The target is a DUF1540 domain-containing protein from the Terrabacteria group.

Target sequence: MATRVDCNARTCGYNENSKCNKKNIDVEGLFAKSKIGTFCQSFKNPHDSQNLMKEIASEMTGGDNVIHVSCSANYCVYNKDNYCSAREITVGNEEAKYRSETQCDSFKLR

Starting nanobody, numbered sequentially along the chain: DVQLVESGGGLVQPGGSLRLSCAASESPDFDSRDAWYRQGPGEQRELVAVIYARGRTQYADSVKGRFTISRDNAKNMVYLLMSNLRPEDTAVYYCNREPDTPWGQGTQVTVSS

The two are predicted to dock like this:
């Protein structure tokens, strides 16, 4: 149920010290057979709106970054009923500035 | 709302080339990406290539070095240039804009052995 999420997408407002601090995230990846078809749908760039910082703060964890991951990547070995069963995942890419440029680096083909 | 229509499929010999086209009804958002997928006979659909709104591309390992995805923003077209085609590239090819666009009918590519 709960998954530790390391995250290299520095522009995301939920990223602190390369860890995801959003309590629940959604990963998309339907029909992906590698990490290139996956991305974090929950990514938010606080740059885009004055109200996003408040929204981001309200969705942050208590600081332990063990979070619930919903995932549509139906070919990933860790996908169990559209939830991630991995104990730990890493979300990339370091160069990402938008959610579609992120990816689940822990994806493993079934 | 966004519609993507595939075209350009056909019969080609091994080692040949073919360019697929994807006509989009709208320009991509900064946060979207266009992708090509394929589904071979009796196989599961798989992602082949991705182009992001900012122009970066990624490819499945099975096609890297042989296929090139590109976009013409003035024409709202996405292309897949396929080179050095192999019989295992035989499939229906689909383009799709992520997230949240419906699938089109696709375009058949057949590589005869």
């Amino acid at each position: 149920m709960a998954t530790r999420v390391d995250c290299n997408a520095r522009t995301c407002g939920y990223n602190e010290n390369s860890k995801c601090n959003k309590k629940n995230i959604d990963v998309e990846g339907l029909f992906a057979k590698s990490k290139i078809g996956t991305f974090c749908q929950s990514f938010k760039n606080p740059h885009d709106s004055q109200n996003l910082m408040k929204e981001i703060a309200s969705e942050m964890t208590g600081g332990d970054n063990v979070i619930h991951v919903s995932c549509s990547a139906n070919y990933c070995v860790y996908n169990k009923d559209n939830y991630c069963s991995a104990r730990e995942i890493t979300v990339g890419n370091e160069e990402a500035k938008y959610r579609s440029e992120t990816q689940c680096d822990s994806f493993k083909l079934r | 709302d966004v519609q993507l229509v595939e075209s350009g499929g056909g019969l080609v010999q091994p080692g040949g080339s073919l360019r697929l086209s994807c006509a989009a009804s709208e320009s991509p958002d900064f946060d979207s990406r266009d992708a090509w997928y394929r589904q071979g006979p009796g196989e599961q659909r798989e992602l082949v290539a991705v182009i992001y709104a900012r122009g970066r591309t990624q490819y499945a390992d099975s096609v890297k070095g042989r296929f090139t995805i590109s976009r013409d923003n003035a024409k709202n077209m996405v292309y897949l240039l396929m080179s050095n085609l192999r019989p295992e590239d035989t499939a229906v090819y689909y383009c799709n804009r992520e997230p949240d666009t419906p699938w089109g009918q696709g375009t058949q590519v057949t590589v005869s052995s």

All structures and outcomes here come from computation, and none has been measured experimentally.

## Arg56 to Leu

The variant Arg56 to Leu has a predicted target affinity similar to that of the running best, which for now is the starting nanobody. In the binder's CDR2, Arg56 only grazes the target's Asn93 and Glu101, and leucine makes no lasting contact. The binder's Arg33 also loses a hydrogen bond to the backbone of target Ile36, at no evident cost. The charge at position 56 appears dispensable, but leucine offers no gain and is not kept.

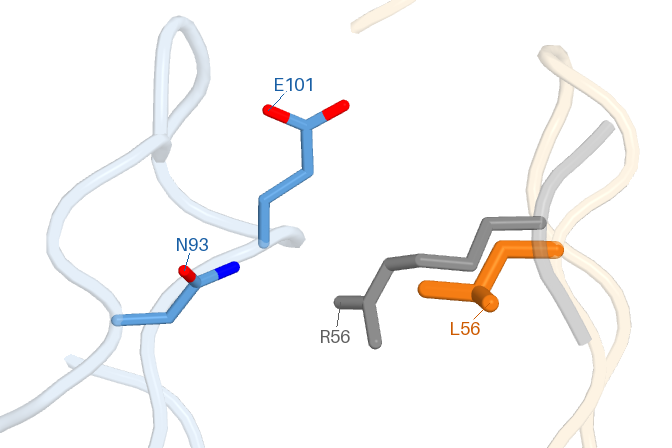
Arg56 to Leu near target Asn93 and Glu101, with the old side chain in gray, the new one in orange and the target's residues in blue. The close-ups each come from a single predicted structure, whose polar contacts are dashed; the text counts only contacts that most of the models share.

## Arg33 to Tyr

With Arg33 to Tyr, predicted binding suffers greatly. This CDR1 arginine donates hydrogen bonds to the target backbone at Ile36 and Gly37, and rests against Gly37, Phe39 and Ser100. The tyrosine variant cannot be placed reliably on the target. A rigid, neutral ring is probably a poor substitute for a flexible chain whose charged tip can reach backbone carbonyls. Arg33 stays.

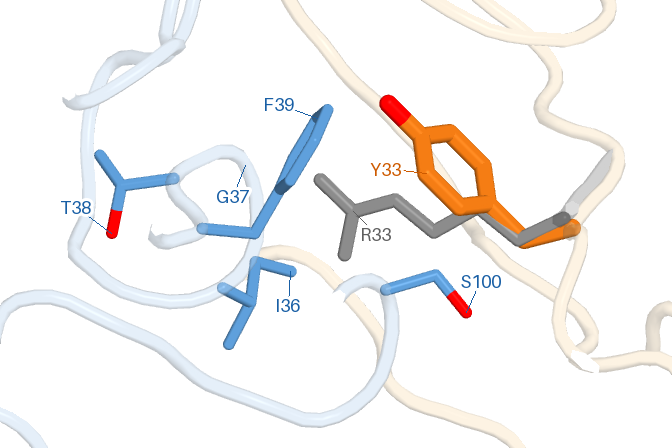
Arg33 to Tyr, laid onto the earlier design's pose, with target Ile36, Gly37, Thr38, Phe39 and Ser100.

## Gln58 to Asp

If Gln58 is changed to Asp, the running best is expected to be outperformed as a binder. Both side chains at this CDR2 position lie against the target's Ile36, so the contacts do not explain the gain. The mutation shortens the side chain and adds a negative charge, and either change could matter. Asp58 is carried forward in the new running best.

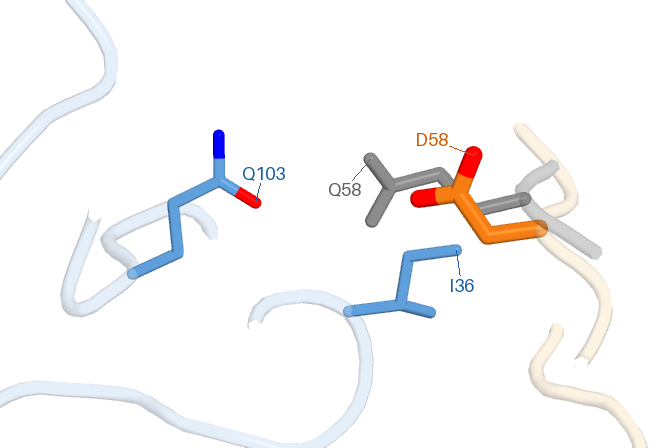
Gln58 to Asp, with target Ile36 and Gln103.

## Phe30 to Leu

Judged against the running best, Phe30 to Leu leaves predicted binding about the same. The binder's Phe30, in CDR1, leans on Tyr98 in a target loop, and leucine keeps that contact. This suggests that the target's tyrosine does not need an aromatic partner here. The running best retains Phe30.

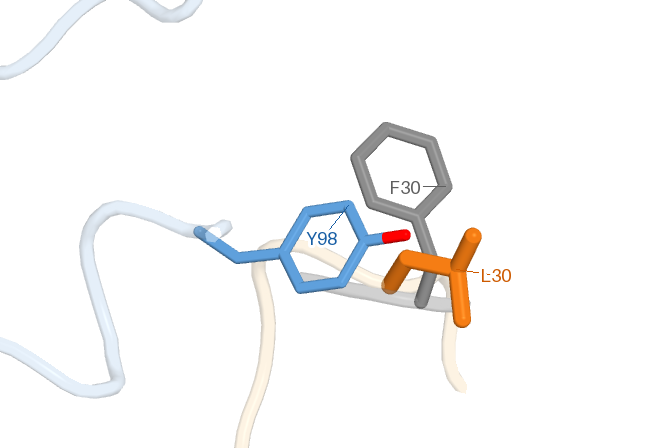
Phe30 to Leu beside target Tyr98.

## Arg33 to Gln

The variant Arg33 to Gln has a far lower predicted affinity than the running best. In that design, Arg33 hydrogen-bonds to the backbone of target Gly37 and sits against Phe39 and Ser100. With glutamine, no dependable binding arrangement emerges. Its amide can donate hydrogen bonds, but it is shorter and uncharged, so polarity alone seems insufficient. The mutation is dropped.

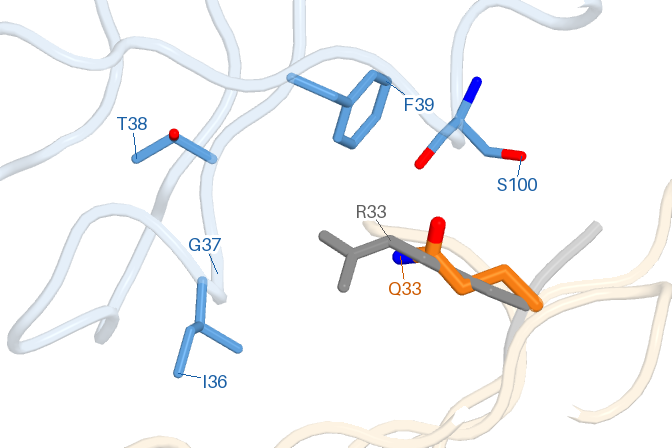
Arg33 to Gln, superimposed on the earlier design's pose, with target Ile36, Gly37, Thr38, Phe39 and Ser100.

## Arg56 to Tyr

When Arg56 becomes Tyr, modelled binding suffers. Tyrosine gives up the arginine's glancing contact with target Asn93 and Glu101 and finds no stable partner. Elsewhere, the backbone of binder Asp31 loses a hydrogen bond to target Ser100. Since leucine was tolerated, the missing charge is an unlikely explanation by itself, and the bulky ring may instead disturb how the loops settle. Arg56 remains.

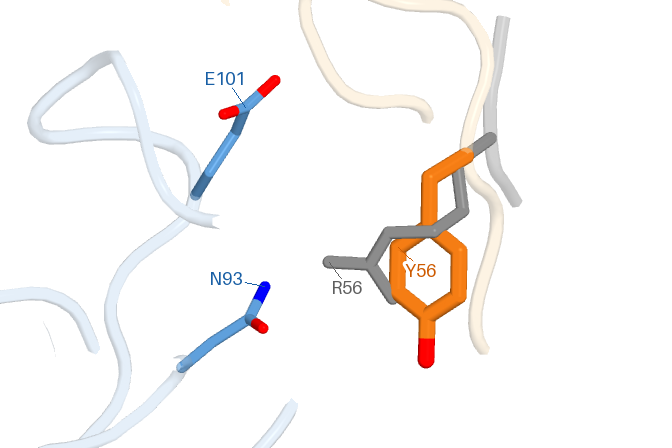
Arg56 to Tyr near target Asn93 and Glu101.

## Phe30 to Val

If Phe30 is replaced by Val, the running best is predicted to be roughly matched. Valine is much smaller than phenylalanine, yet it still touches the target's Tyr98. As with leucine, trimming the hydrophobic surface has little effect, so bulk does not appear to be what this position contributes. Valine is not adopted.

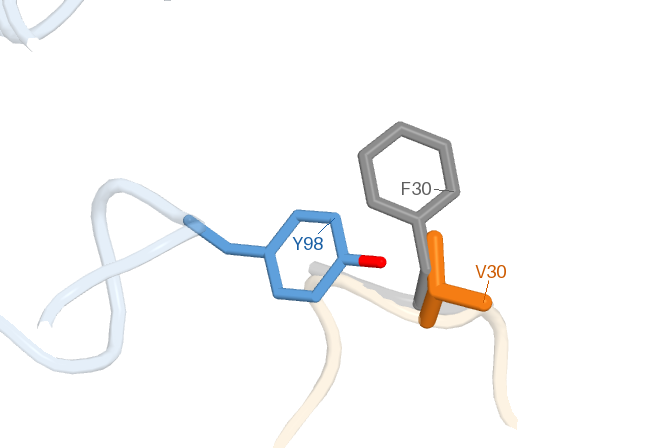
Phe30 to Val beside target Tyr98.

## Arg54 to Asp

Relative to the running best, Arg54 to Asp diminishes predicted binding. The binder's Arg54, in CDR2, forms a salt bridge with target Glu101 and lies against Tyr98, although it also sits near the positive Lys97. Aspartate loses both favorable contacts and puts a negative charge close to Glu101. Exchanging attraction for repulsion probably outweighs both the relief near Lys97 and a contact gained between binder Arg33 and target Gly37. Arg54 is kept.

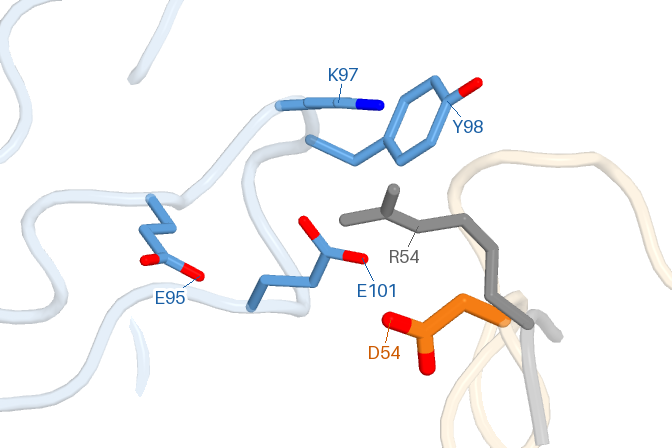
Arg54 to Asp, with target Glu95, Lys97, Tyr98 and Glu101.

## Ser32 to Thr

The variant Ser32 to Thr has about the same computed affinity as the running best. This CDR1 serine only brushes the target's Ser100, and threonine does likewise. The added methyl group seems to find nothing to fill or collide with, as suits a position with so little contact. Ser32 stays in place.

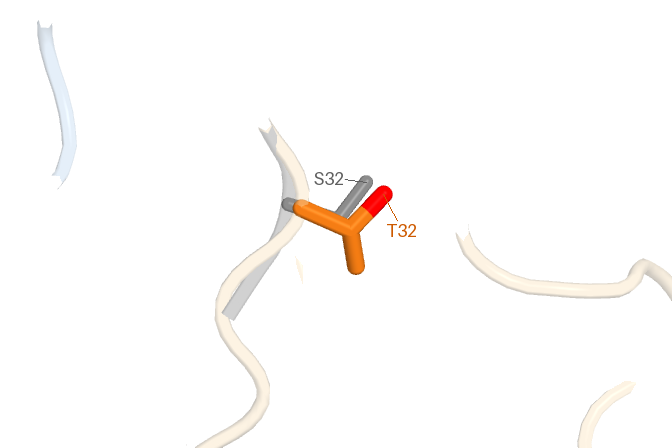
Ser32 to Thr, with no target residue close enough to be drawn.

## Arg54 to Phe

On changing Arg54 to Phe, predicted binding suffers severely. The arginine's contacts with target Glu101 and Tyr98 give way to a complex too uncertain to interpret. Phenylalanine might in principle stack on a tyrosine, but it cannot pair with a glutamate, and its rigid ring may fit badly among these charged residues. The running best is unchanged.

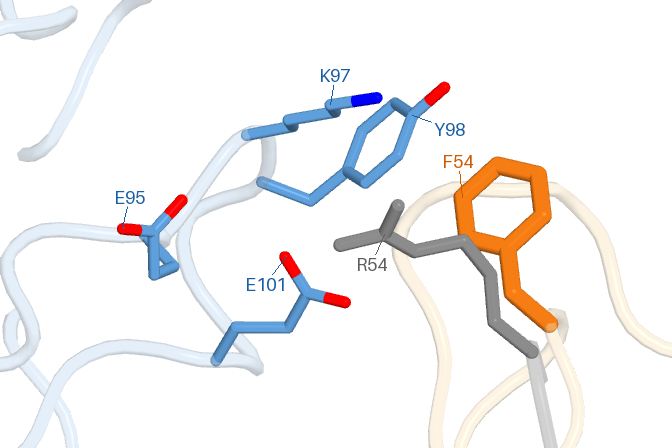
Arg54 to Phe, with target Glu95, Lys97, Tyr98 and Glu101.

## Arg54 to Leu

If Arg54 is mutated to Leu, the running best is expected to remain the better binder. Leucine preserves the contact with target Tyr98 and removes the like-charge pairing with Lys97, but it forfeits the salt bridge to Glu101. The backbone hydrogen bond from binder Asp31 to target Ser100 also disappears. Aspartate, phenylalanine and leucine all lack the positive charge, which points to the salt bridge as a main reason to keep Arg54.

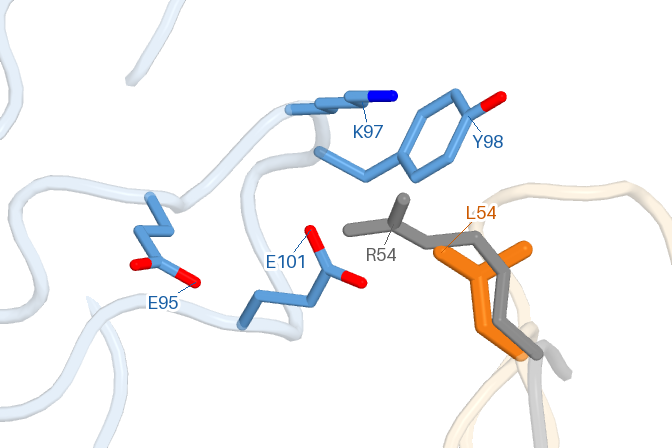
Arg54 to Leu, with target Glu95, Lys97, Tyr98 and Glu101.

## Arg33 to Met

Compared with the running best, Arg33 to Met sharply reduces predicted binding. Methionine resembles the long, flexible stem that arginine lays against target Phe39 and Ser100, but it has no donor for the backbone of Gly37. The variant yields no trustworthy model of the complex. A hydrophobic chain without the charged tip appears inadequate, and the mutation is set aside.

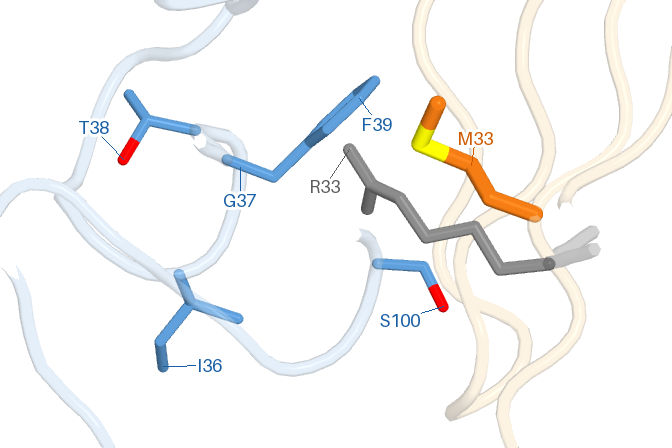
Arg33 to Met, with target Ile36, Gly37, Thr38, Phe39 and Ser100.

## Phe30 to His

The variant Phe30 to His has a predicted affinity close to that of the running best. Histidine brings a smaller, more polar ring to the same contact with target Tyr98. Together with leucine and valine, it suggests that this contact is insensitive to both shape and moderate polarity. Histidine is not taken forward.

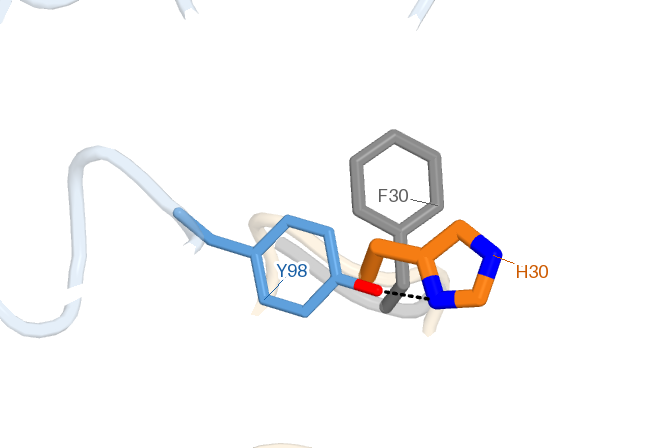
Phe30 to His beside target Tyr98.

## Arg33 to Thr

With Arg33 to Thr, computed binding falls steeply. Threonine is short and branched, and is unlikely to reach the backbone of target Gly37 while also covering Phe39 and Ser100. Again no reliable pose is found. Aromatic, amide, hydrophobic and small polar replacements all fare alike, suggesting that the site needs arginine's combination of length, charge and hydrogen-bond donors. Arg33 is retained.

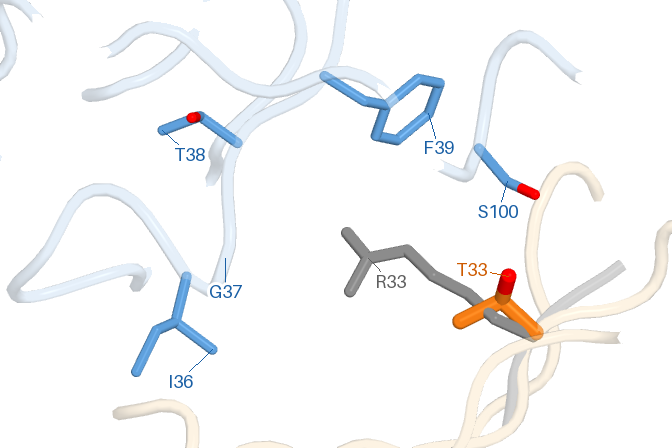
Arg33 to Thr, laid onto the earlier design's pose, with target Ile36, Gly37, Thr38, Phe39 and Ser100.

## Tyr52 to Arg

If Tyr52 is changed to Arg, the running best is predicted to be outperformed by a wide margin. The CDR2 tyrosine rests on target Ser100 and Glu101 without hydrogen bonding. Arginine keeps those contacts and adds hydrogen bonds to the backbones of Ile36 and Ser100, linking two helical segments far apart in the target's sequence. Its ability to donate to several carbonyls at once probably accounts for much of the gain.

The surroundings adjust too. Binder Asp31 now touches target Tyr98, binder Leu47 touches target Gly37, and the backbone of binder Ala53 hydrogen-bonds to target Ser100. In exchange, Asp31 loses its hydrogen bonds to the backbones of target Arg99 and Ser100. Arg52 joins Asp58 in the running best.

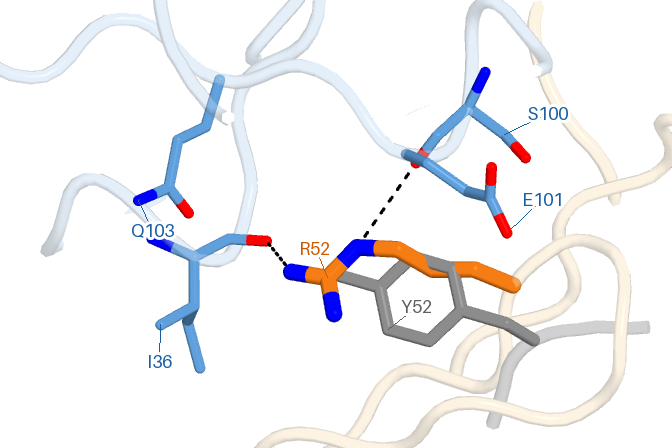
Tyr52 to Arg, with target Ile36, Ser100, Glu101 and Gln103.

## Glu98 to Asp

Set against the running best, Glu98 to Asp makes little difference to predicted binding. The binder's Glu98, in CDR3, lies near the like charge of target Glu28. The shorter aspartate no longer has that close approach and touches target Phe39 instead. The exchange looks helpful on paper but brings no clear benefit, so Glu98 stays.

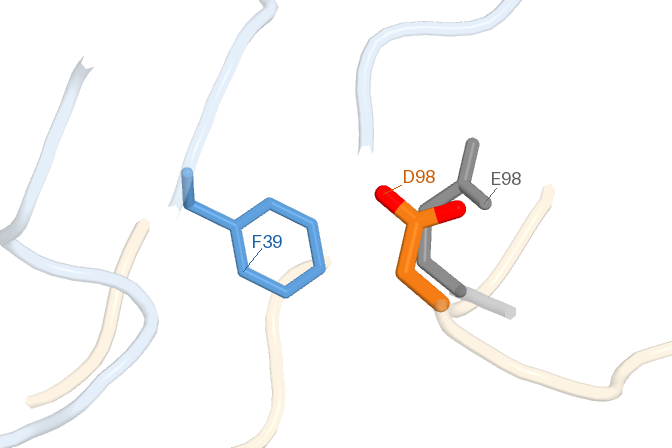
Glu98 to Asp beside target Phe39.

## Phe30 to Asp

The variant Phe30 to Asp has a higher predicted affinity than the running best. Aspartate still lies against target Tyr98, and the new bonds appear next door. Binder Asp31 regains its hydrogen bonds to the backbones of target Arg99 and Ser100 and adds another to Ser100.

Aspartate may help CDR1 settle against this helical segment, perhaps aided by the positive charge of Arg99. Smaller size alone is a doubtful explanation, since leucine, valine and histidine gave no gain, although they were tried before Arg52 was present. Asp30 is carried forward.

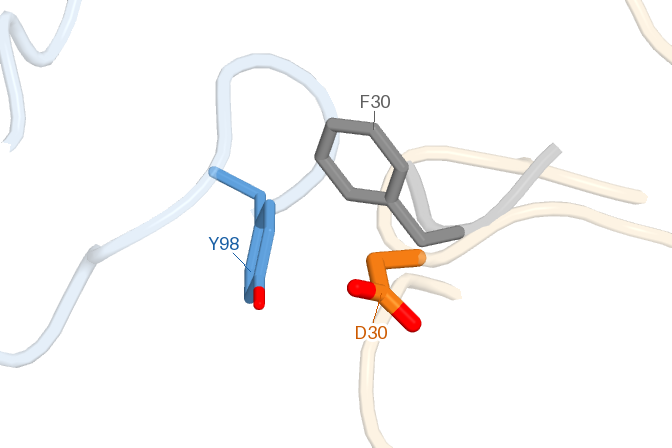
Phe30 to Asp beside target Tyr98.

## What the predictions favor

The best design overall combines Gln58 to Asp, Tyr52 to Arg and Phe30 to Asp. It is predicted to bind far better than the starting nanobody, and its interface is modelled with confidence.

Final sequence: DVQLVESGGGLVQPGGSLRLSCAASESPDDDSRDAWYRQGPGEQRELVAVIRARGRTDYADSVKGRFTISRDNAKNMVYLLMSNLRPEDTAVYYCNREPDTPWGQGTQVTVSS

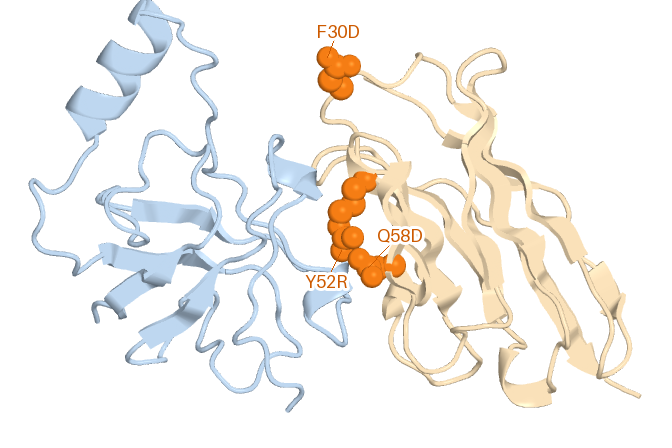
The whole final complex, with the target in pale blue, the binder in pale orange and the side chains that differ from the start as orange spheres.

The predictions favor long, positively charged hydrogen-bond donors at the center of the site. Binder Arg33 reaches the backbone of target Gly37, Arg52 bridges the backbones of Ile36 and Ser100, and Arg54 pairs with Glu101 while lying against Tyr98.

In the binder's CDR1, Asp31 supplies a salt bridge to target Arg99 and a network of hydrogen bonds around Ser100. Aspartate is also favored beside it at position 30, and at position 58 next to target Ile36, where the reason is unclear.

The binder's framework completes the interface. Tyr37, Arg45 and Trp103 surround target Phe31, Leu47 makes a backbone hydrogen bond with that residue, and Glu46 pairs with target Lys33. These positions were not varied, so their preferences are untested.

The predictions argue against replacing binder Arg33, putting an acidic or hydrophobic side chain at position 54, or placing tyrosine at position 56. Conservative changes at binder positions 32 and 98 offer little. Above all, this target appears to favor side chains that satisfy its exposed backbone and complement the charges of Arg99 and Glu101.